# Side-chain swaps in a minibinder against ribosomal protein eL14

The target is large ribosomal subunit protein eL14.

Target sequence: MTAIEVGRICVKATGREAGKRCVIVDLADKSFVLVTGPKSVTGVRRRRANINHVEPLQDKVEIKRGATDEEVAEALKKLEKQKK

Starting minibinder: SSAAFTERDLRRLRRFLRAFRRALRKEGGGPAAGAIARDFERKVERQLDTLDPEAQARVIAELDDMEDELSDREADVFDPVLERVARRYLRRN

In silico complex, binder last:
Amino acid sequence: MTAIEVGRICVKATGREAGKRCVIVDLADKSFVLVTGPKSVTGVRRRRANINHVEPLQDKVEIKRGATDEEVAEALKKLEKQKK
Amino acid sequence: SSAAFTERDLRRLRRFLRAFRRALRKEGGGPAAGAIARDFERKVERQLDTLDPEAQARVIAELDDMEDELSDREADVFDPVLERVARRYLRRN
């Protein structure tokens, strides 16, 4: 059960970043979300993305709406520790 | 009506993008990149100002798709423009 929501880990389906992971940080409108890898972690830029161009995964991180790239990177690091 | 998104609108957006990319190649990204970004933003906004909200959303979706064609350096200049335009023209949740 995977939903498009803040904190959801996704894979970019198209474009130059295809195959790379990102995290949804905001639900801007019905068609677009704001995502980040962050770029330093996964290679995905902080930008708006069409929800049809991202594939949600089972994992999510605990972040607040609008989380910064640094906060997302920390949340991803925390998730990695928890999976051990 | 001219309020809807048309093929002419798409051709215009692609022309703007080509000019943007060409300008960035010539200038190399220094101080001129800001001016190039502002020029691109103004052109896009003038087009958006002629369209209804549904067509505006369509233009922004097209710009989002076009962003995938850009190099990292081009995207560094383009993405802030798209974010500002999207914030100004799309309804928030």
């Amino acid at each position: 059960m995977t939903a498009i929501e803040v904190g959801r880990i996704c894979v970019k389906a198209t474009g130059r970043e295809a195959g790379k992971r990102c995290v949804i940080v905001d639900l801007a409108d019905k068609s677009f979300v704001l995502v980040t890898g962050p770029k330093s972690v996964t290679g995905v830029r902080r930008r708006r993305a069409n929800i049809n161009h991202v594939e949600p995964l089972q994992d999510k991180v605990e972040i607040k709406r609008g989380a910064t790239d640094e906060e997302v990177a920390e949340a991803l690091k925390k998730l990695e520790k928890q999976k051990k | 009506s001219s309020a809807a998104f048309t093929e002419r609108d798409l051709r215009r957006l692609r022309r703007f993008l080509r000019a943007f990319r060409r300008a960035l190649r010539k200038e190399g990204g220094g101080p001129a990149a800001g001016a190039i970004a502002r020029d691109f933003e103004r052109k896009v906004e003038r087009q958006l100002d002629t369209l209804d909200p549904e067509a505006q959303a369509r233009v922004i979706a097209e710009l989002d798709d076009m962003e995938d064609e850009l190099s990292d350096r081009e995207a560094d200049v383009f993405d802030p423009v798209l974010e500002r335009v999207a914030r100004r023209y799309l309804r928030r949740n």

All structures and binding outcomes here are computed predictions, not laboratory measurements.

## Asp68Glu

Swapping Asp68Glu in the binder's third helix is expected to enhance affinity. Asp68 lies against the target's Gly15 and forms a salt bridge with its Arg47. Glu68 instead hydrogen-bonds to the target's Thr14 and His53 and makes a backbone-to-backbone hydrogen bond with its Arg16. The charge is unchanged, so the extra methylene probably helps by bringing these polar partners within reach. This variant becomes the working design.

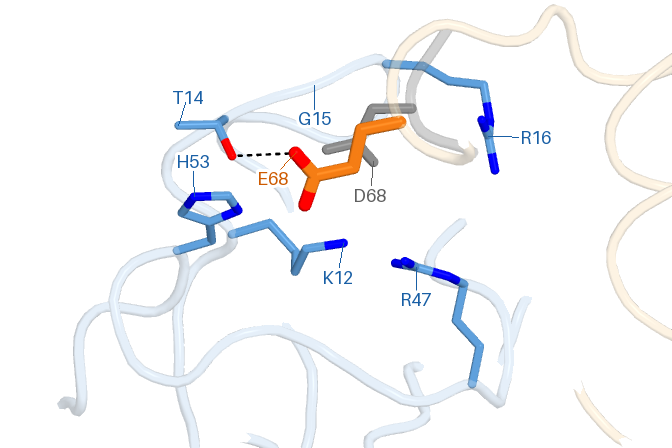
Asp68Glu, with the old side chain in gray, the new one in orange, and target residues including Thr14, Arg16, Arg47 and His53 in blue. Only one of the repeated predictions is pictured each time, with dashes for its possible hydrogen bonds; the text counts only contacts that most of the models share.

## Ala61Pro + Glu67Ala + Glu68Asp + Asp72Arg

With these four swaps, predicted affinity falls sharply, and the binder cannot be placed reliably. In the working design, Glu67 and Asp72 form salt bridges with the target's Arg16, and with its Arg47 and Arg45, respectively. Removing one charge and reversing the other probably spoils that match. Proline may also disrupt helix 3 beside the target's Phe32, and Asp68 undoes the previous gain.

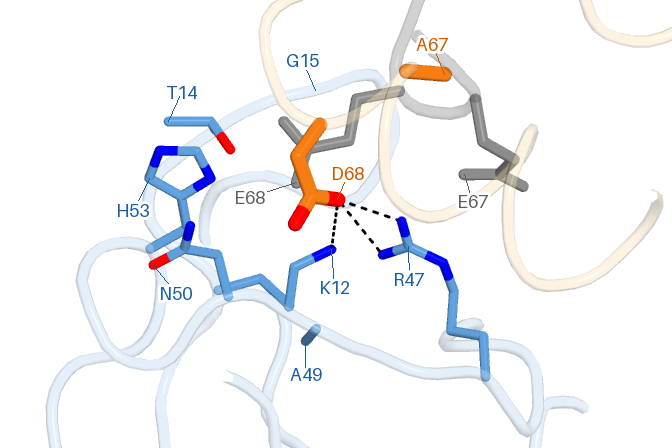
Glu68Asp and Glu67Ala near the target's Lys12, Thr14, Arg47 and His53.

## Gln47Tyr

Gln47Tyr is predicted to be harmless, leaving binding about the same. Neither side chain at this position in the binder's second helix keeps contact with the target, so the ring has no evident partner there. The working design retains Gln47.

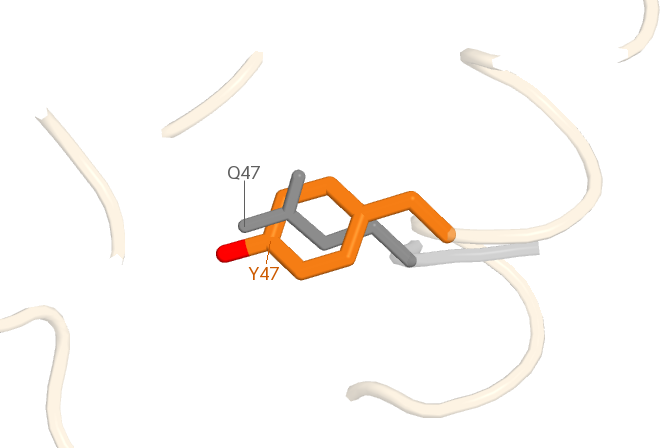
Gln47Tyr, with no target residue near enough to be drawn.

## Asp64Ala + Ala86Phe

The Asp64Ala + Ala86Phe variant is a better predicted binder and becomes the working design. In helix 4, Ala86 only grazes the target's Arg48, whereas Phe86 rests against its Ala28, Asp29, Phe32 and Arg48. An aromatic ring suits both another ring and the flat face of an arginine.

In helix 3, Ala64 gives up the aspartate's contacts with the target's Phe32, Arg47 and Arg48. Meanwhile, the binder's Ile60 meets Phe32, and its Glu68 trades the Thr14 bond for salt bridges to the target's Lys12 and Arg47. The added packing plausibly outweighs the losses, though neither swap is tested alone.

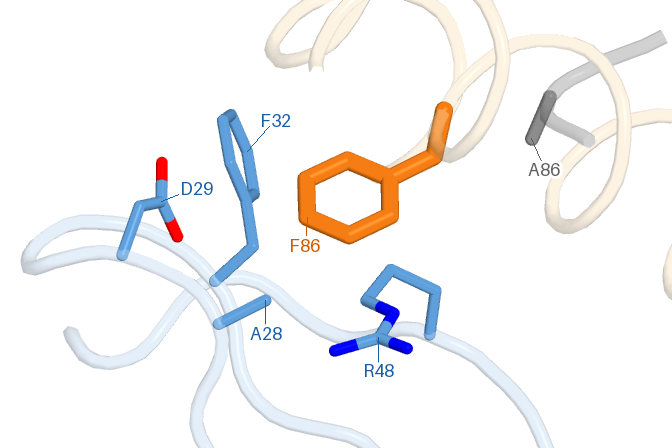
Ala86Phe beside the target's Ala28, Asp29, Phe32 and Arg48.

## Ala61Val + Glu83Ile

Ala61Val + Glu83Ile is predicted to impair binding severely, and no dependable complex emerges. Valine adds bulk where the binder's Ala61 touches the target's Phe32, while isoleucine cannot replace Glu83's salt bridge from helix 4 to the target's Arg48. The lost charge is a plausible cause, but the two effects cannot be separated.

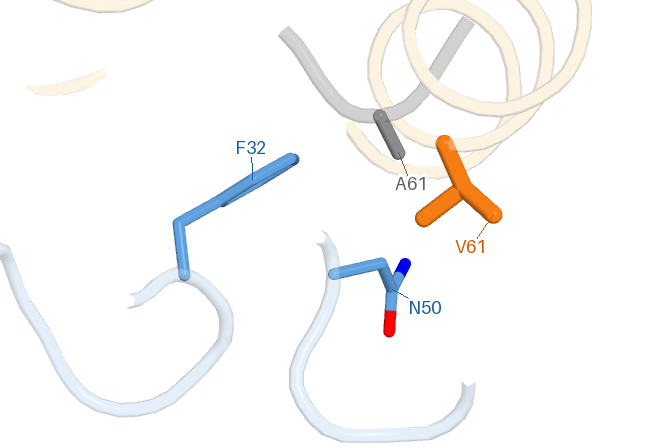
Ala61Val near the target's Phe32 and Asn50.

## Glu68Met + Leu70Asn + Asp79Thr + Leu90Val

This combination is expected to reduce affinity greatly. The binder's Met68 keeps the backbone bond to the target's Arg16 and touches its Thr14 and His53, but cannot form salt bridges. Thr79 loses the aspartate's contact with the target's Arg47, Asn70 remains peripheral, and Val90 settles against the target's Asp29.

The binder also shifts. Its Glu67 and Asp72 lose their salt bridges to Arg16, and its Arg25 approaches that like-charged residue. The new packing seems a poor exchange for the lost charge pairing.

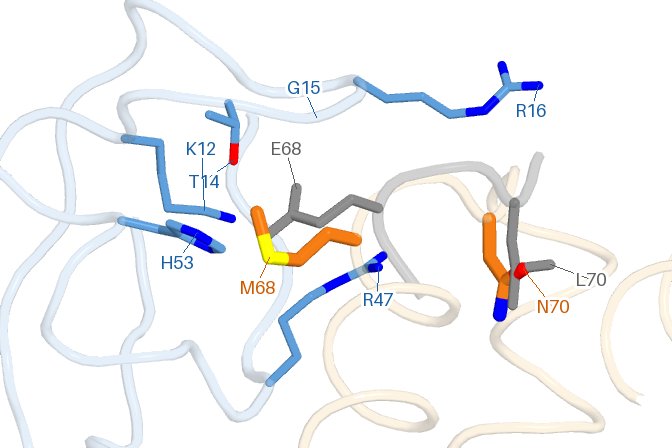
Glu68Met and Leu70Asn near the target's Thr14, Arg16, Arg47 and His53.

## Glu68Ser + Leu70Tyr + Ala75Ser + Phe86Leu

These swaps give a far poorer predicted binder, whose position on the target is uncertain. Serine lacks the reach and charge of the binder's Glu68, and leucine lacks the broad ring of its Phe86. Either loss could matter, as could the changes at binder positions 70 and 75, beside the target's Arg16 and Arg45.

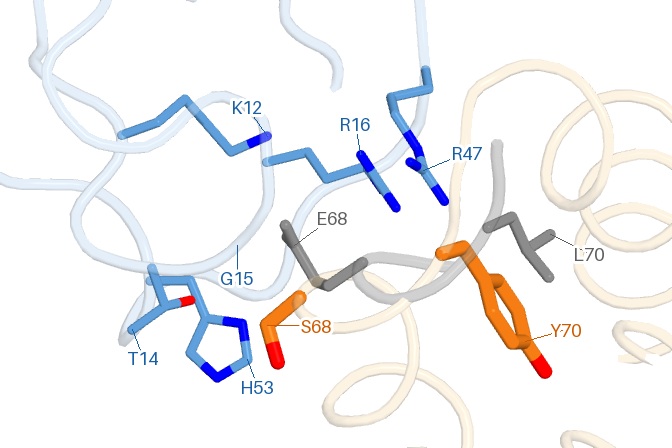
Glu68Ser and Leu70Tyr near the target's Lys12, Arg16, Arg47 and His53.

## Glu69Tyr + Ser71Thr

With Glu69Tyr + Ser71Thr, predicted affinity rises, and both swaps join the working design. In helix 3, Glu69 has no lasting target contact, but Tyr69 lies against the target's Gly15 and hydrogen-bonds to its backbone. Having no side chain, glycine leaves the main chain accessible to a ring. The binder's Glu68 also gains a backbone hydrogen bond to the target's Arg16. Binder position 71, in a loop, makes no stable contact either way, so tyrosine is the likelier contributor, although it is not tested alone.

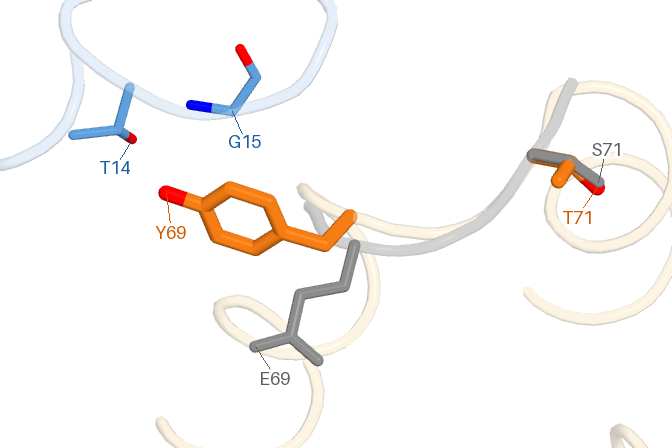
Glu69Tyr and Ser71Thr with the target's Thr14 and Gly15.

## Ala57His

Ala57His leaves predicted affinity essentially unchanged and is not kept. In helix 3, Ala57 just brushes the target's Phe32, while His57 contacts both Phe32 and Ser31 and hydrogen-bonds to the serine. The binder's Glu68 also engages the target's Thr14 and His53 while releasing its Arg47. Added contacts need not bring a net gain.

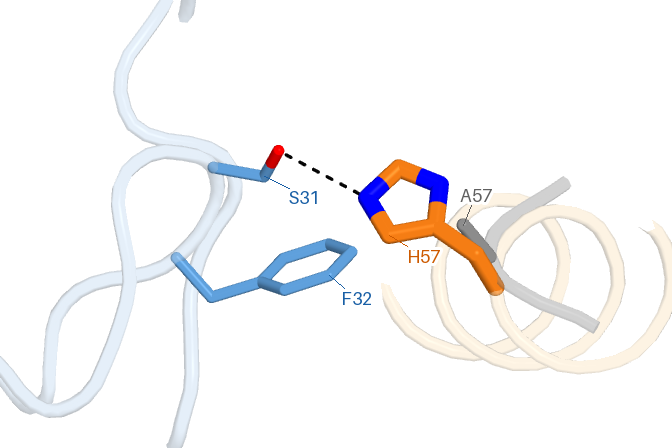
Ala57His beside the target's Ser31 and Phe32.

## Ala64Gln + Glu67Asp + Glu68Val + Asp72Glu

Together these swaps are predicted to be very harmful, leaving no trustworthy binding arrangement. Valine removes the charge that the binder's Glu68 offers the target's Lys12 and Arg47, and glutamine adds bulk near the target's Arg48 and Asn50. Binder positions 67 and 72 stay acidic but change length, which may misalign their salt bridges.

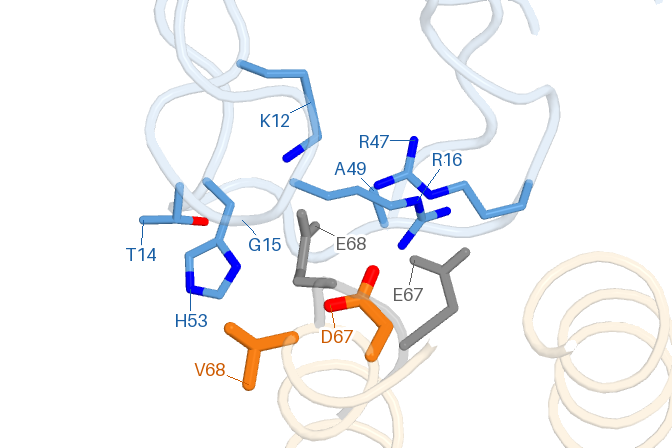
Glu68Val and Glu67Asp, laid onto the earlier design's pose, near the target's Lys12, Arg16, Arg47 and His53.

## Glu68Thr + Asp72Gly

Predicted affinity falls steeply with Glu68Thr + Asp72Gly, and the model finds no convincing placement. The binder loses acids that pair with the target's Lys12 and Arg47 (Glu68) and its Arg16, Lys39 and Arg45 (Asp72). This probably leaves the basic surface poorly matched, and glycine may also loosen the start of helix 4.

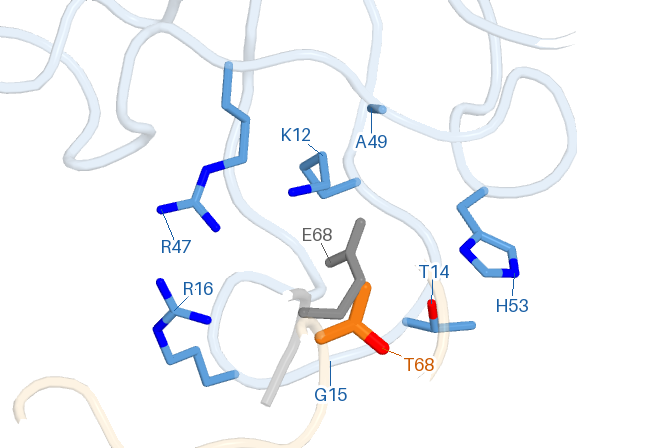
Glu68Thr near the target's Lys12, Arg16, Arg47 and His53.

## Ala75Lys + Asp76Trp + Glu83Asp + Phe86Ala

This variant is a much poorer predicted binder and has no reliable docked position. All four swaps lie in helix 4. Lys75 puts a positive charge where alanine touched the target's Arg45, and Trp76 removes an acid paired with that arginine. Asp83 shortens a partner of the target's Arg48, while Ala86 gives up the ring against the target's Phe32. Any of these could contribute.

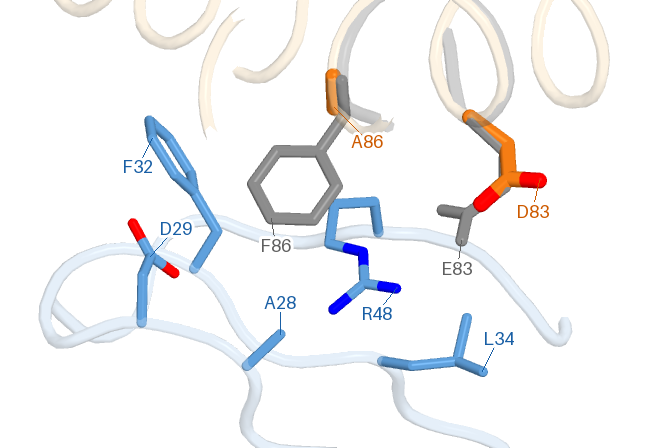
Phe86Ala and Glu83Asp, laid onto the earlier design's pose, near the target's Phe32 and Arg48.

## Ala19Pro

Ala19Pro is expected to reduce affinity. Neither residue at this site in helix 1 holds a target contact, so the effect is presumably indirect: proline lacks the backbone NH a helix needs and may distort the binder. Contacts rearrange elsewhere, with the binder's Glu67 losing its bonds to the target's Arg16 and its Ala64 replacing Ala61 against the target's Phe32.

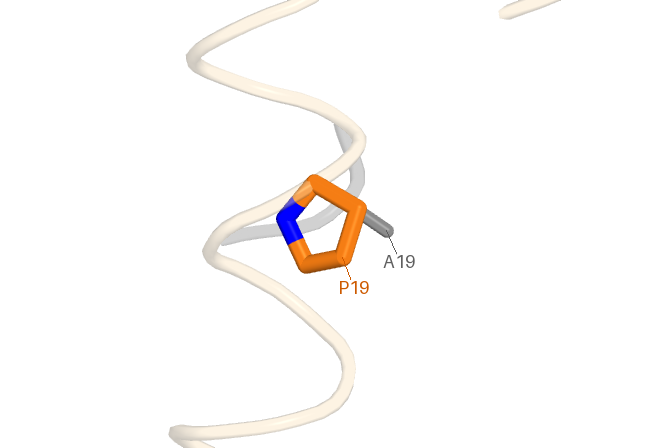
Ala19Pro, with the old binder laid onto the new pose and no target residue close enough to be drawn.

## Glu68Gln + Tyr69Glu

Glu68Gln + Tyr69Glu is predicted to impair binding greatly. The binder's Gln68 hydrogen-bonds to the target's Lys12, Thr14 and His53 but, being neutral, loses the salt bridges. Glu69 only skims the target's Gly15 and Arg16, without tyrosine's packing or hydrogen bond. Keeping an acid nearby apparently does not make up for losing the charge at 68 and the ring at 69 together.

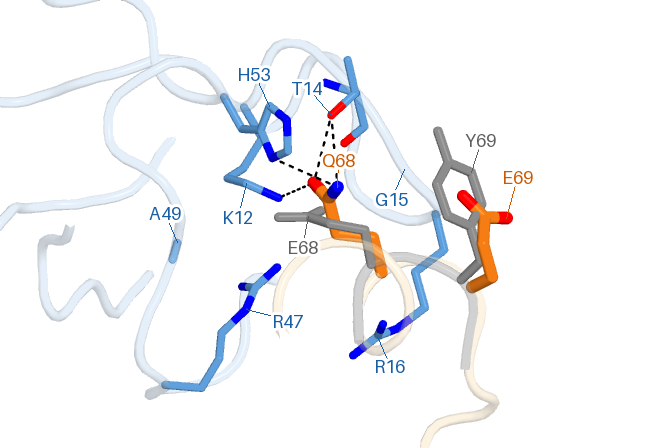
Glu68Gln and Tyr69Glu near the target's Lys12, Thr14, Gly15, Arg16 and His53.

## Arg87Asp

Arg87Asp gives a poorer predicted binder and is set aside. The swap in helix 4 replaces a like-charge encounter with the target's Arg48 by a salt bridge, which looks favorable. Elsewhere, the binder's Glu68 exchanges its salt bridge to the target's Arg47 for a hydrogen bond to His53. These contacts do not clearly explain the decline.

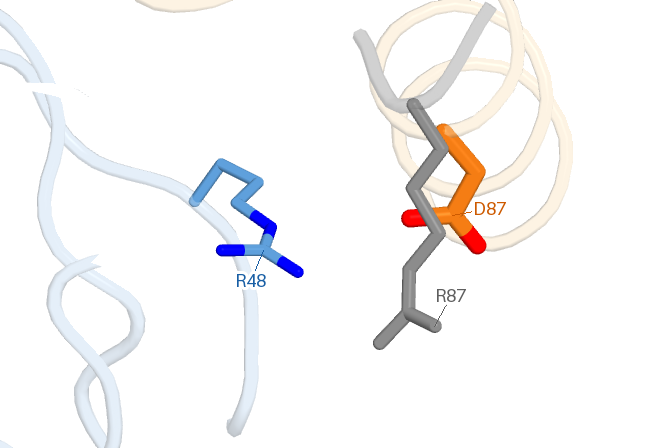
Arg87Asp beside the target's Arg48.

## Glu67Gln + Leu70Asp + Ala75Val + Phe86Ser

These swaps are expected to reduce affinity drastically, and the complex cannot be modelled with confidence. The binder's Gln67 cannot form salt bridges with the target's Arg16 and Arg47, and Ser86 lacks the ring that covered the target's Phe32 and Arg48. Those are the likeliest costs, though Asp70 and the bulkier Val75 may contribute.

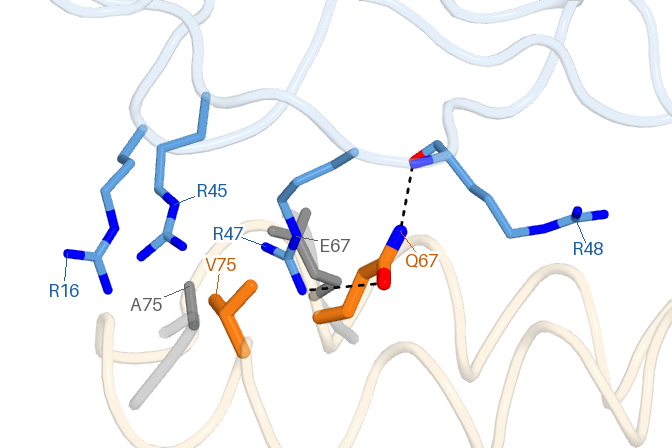
Glu67Gln and Ala75Val near the target's Arg16, Arg45, Arg47 and Arg48.

## Ala61Ile + Ala64Asn + Arg87Asp + Asn93Gln

This set is predicted to improve binding and becomes the working design. The binder's Ile61 offers the target's Phe32 a larger nonpolar surface. Asn64 also meets that ring and hydrogen-bonds to the backbone of the target's Arg48, whose side chain pairs with Asp87. Gln93, at the binder's end, has no persistent contact. The binder's Asp65 gains a hydrogen bond to the target's Asn50, while Glu68 gives up its salt bridges and engages the target's His53.

Arg87Asp alone is predicted to be harmful, so the gain probably depends on its companions, most plausibly those at 61 and 64. Isoleucine's fit also suggests that bulk at 61 was not the main problem in Ala61Val + Glu83Ile.

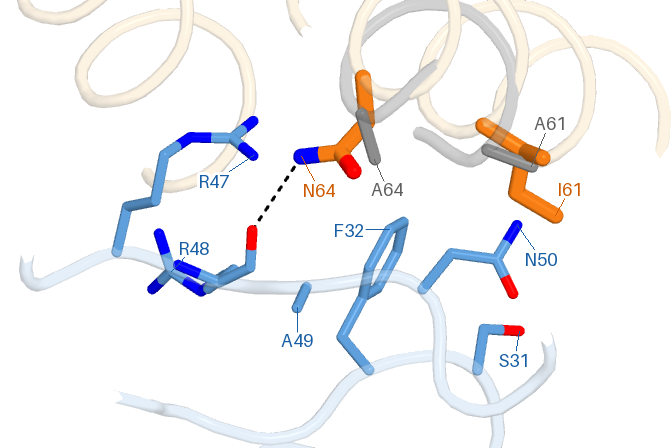
Ala64Asn and Ala61Ile near the target's Phe32, Arg48 and Asn50.

## Leu70Gln + Glu83Lys

With Leu70Gln + Glu83Lys, predicted affinity falls a long way. The binder's Lys83 replaces an acid paired with the target's Arg48 by a like charge, and Gln70 loses the backbone hydrogen bond linking Leu70 to the target's Arg16. The binder's Glu67 also leaves Arg16, bonding instead with the target's Arg47 and Arg48, and Asp65 releases the target's Asn50. Charge reversal may drive this rearrangement, but the loop swap could share responsibility.

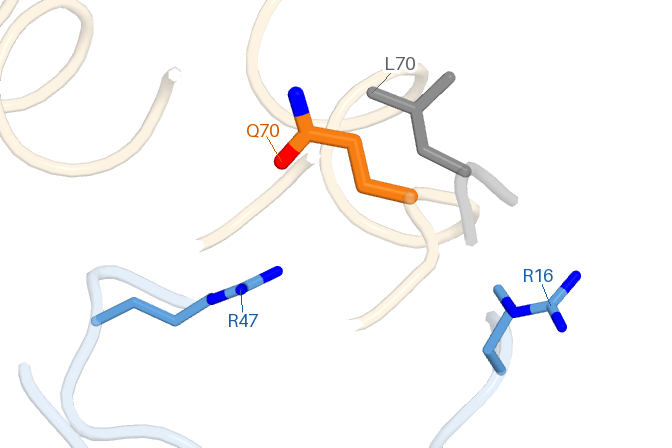
Leu70Gln near the target's Arg16 and Arg47.

## Leu24Val + Asp79Gly

Leu24Val + Asp79Gly is predicted to be harmful. Binder position 24, in helix 1, makes no regular target contact with either residue. Gly79 removes a salt bridge to the target's Arg45 and may make helix 4 more flexible. Despite some new contacts elsewhere, the binder's Ile61 leaves the target's Phe32, and Glu67 again loses the target's Arg16.

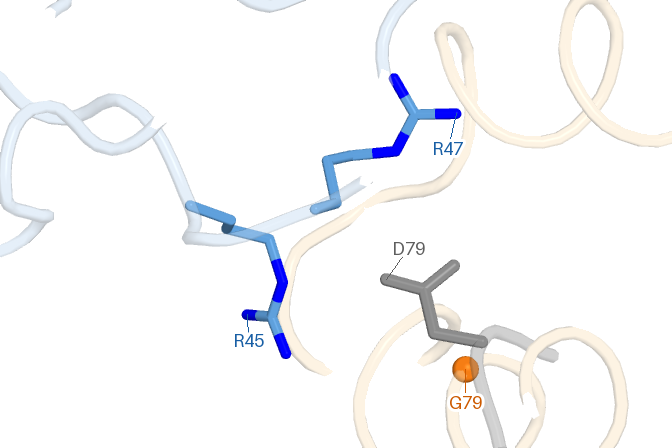
Asp79Gly near the target's Arg45 and Arg47.

## The resulting design and what eL14 wants

The best design carries Ala61Ile + Asp64Asn + Asp68Glu + Glu69Tyr + Ser71Thr + Ala86Phe + Arg87Asp + Asn93Gln. It is a far better predicted binder than the start, with a confidently modelled interface.

Final sequence: SSAAFTERDLRRLRRFLRAFRRALRKEGGGPAAGAIARDFERKVERQLDTLDPEAQARVIIELNDMEEYLTDREADVFDPVLERVFDRYLRRQ

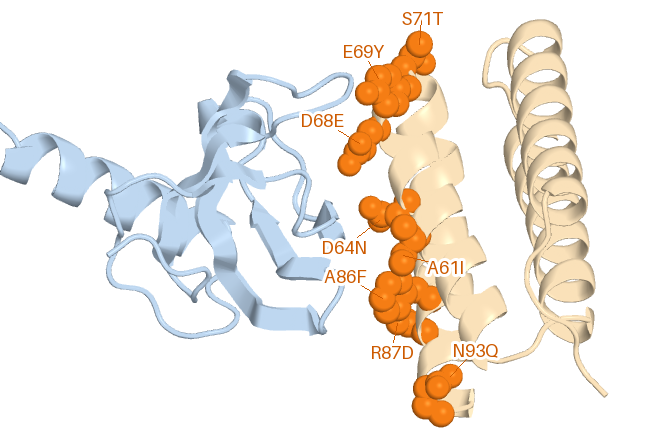
The whole final complex, with the target in pale blue, the binder in pale orange, and side chains that differ from the start as orange spheres.

The predictions favor acids on binder helices 3 and 4 facing the target's basic residues. Glu67 pairs with Arg16 and Arg47, Asp72 with Arg16, Lys39 and Arg45, Asp76 and Asp79 with Arg45, and Glu83 with Arg48. Asp87 also pairs with Arg48, but is supported only in combination. At binder position 68, glutamate is favored over aspartate, probably for its reach to the target's Thr14 and His53.

They also favor nonpolar cover for the target's Phe32, supplied by the binder's Ile60, Ile61 and aromatic Phe86, and a tyrosine at 69 against the target's Gly15. Short polar side chains at binder positions 64 and 65 suit the target's Arg48 backbone and Asn50.

The predictions argue against removing or reversing the interface acids, shrinking Phe86, or putting proline or glycine into the helices, although most of this evidence comes from combined swaps. They also disfavor changes, even distant ones, that separate the binder's Glu67 from the target's Arg16, a loss that repeatedly accompanies weaker predicted binding.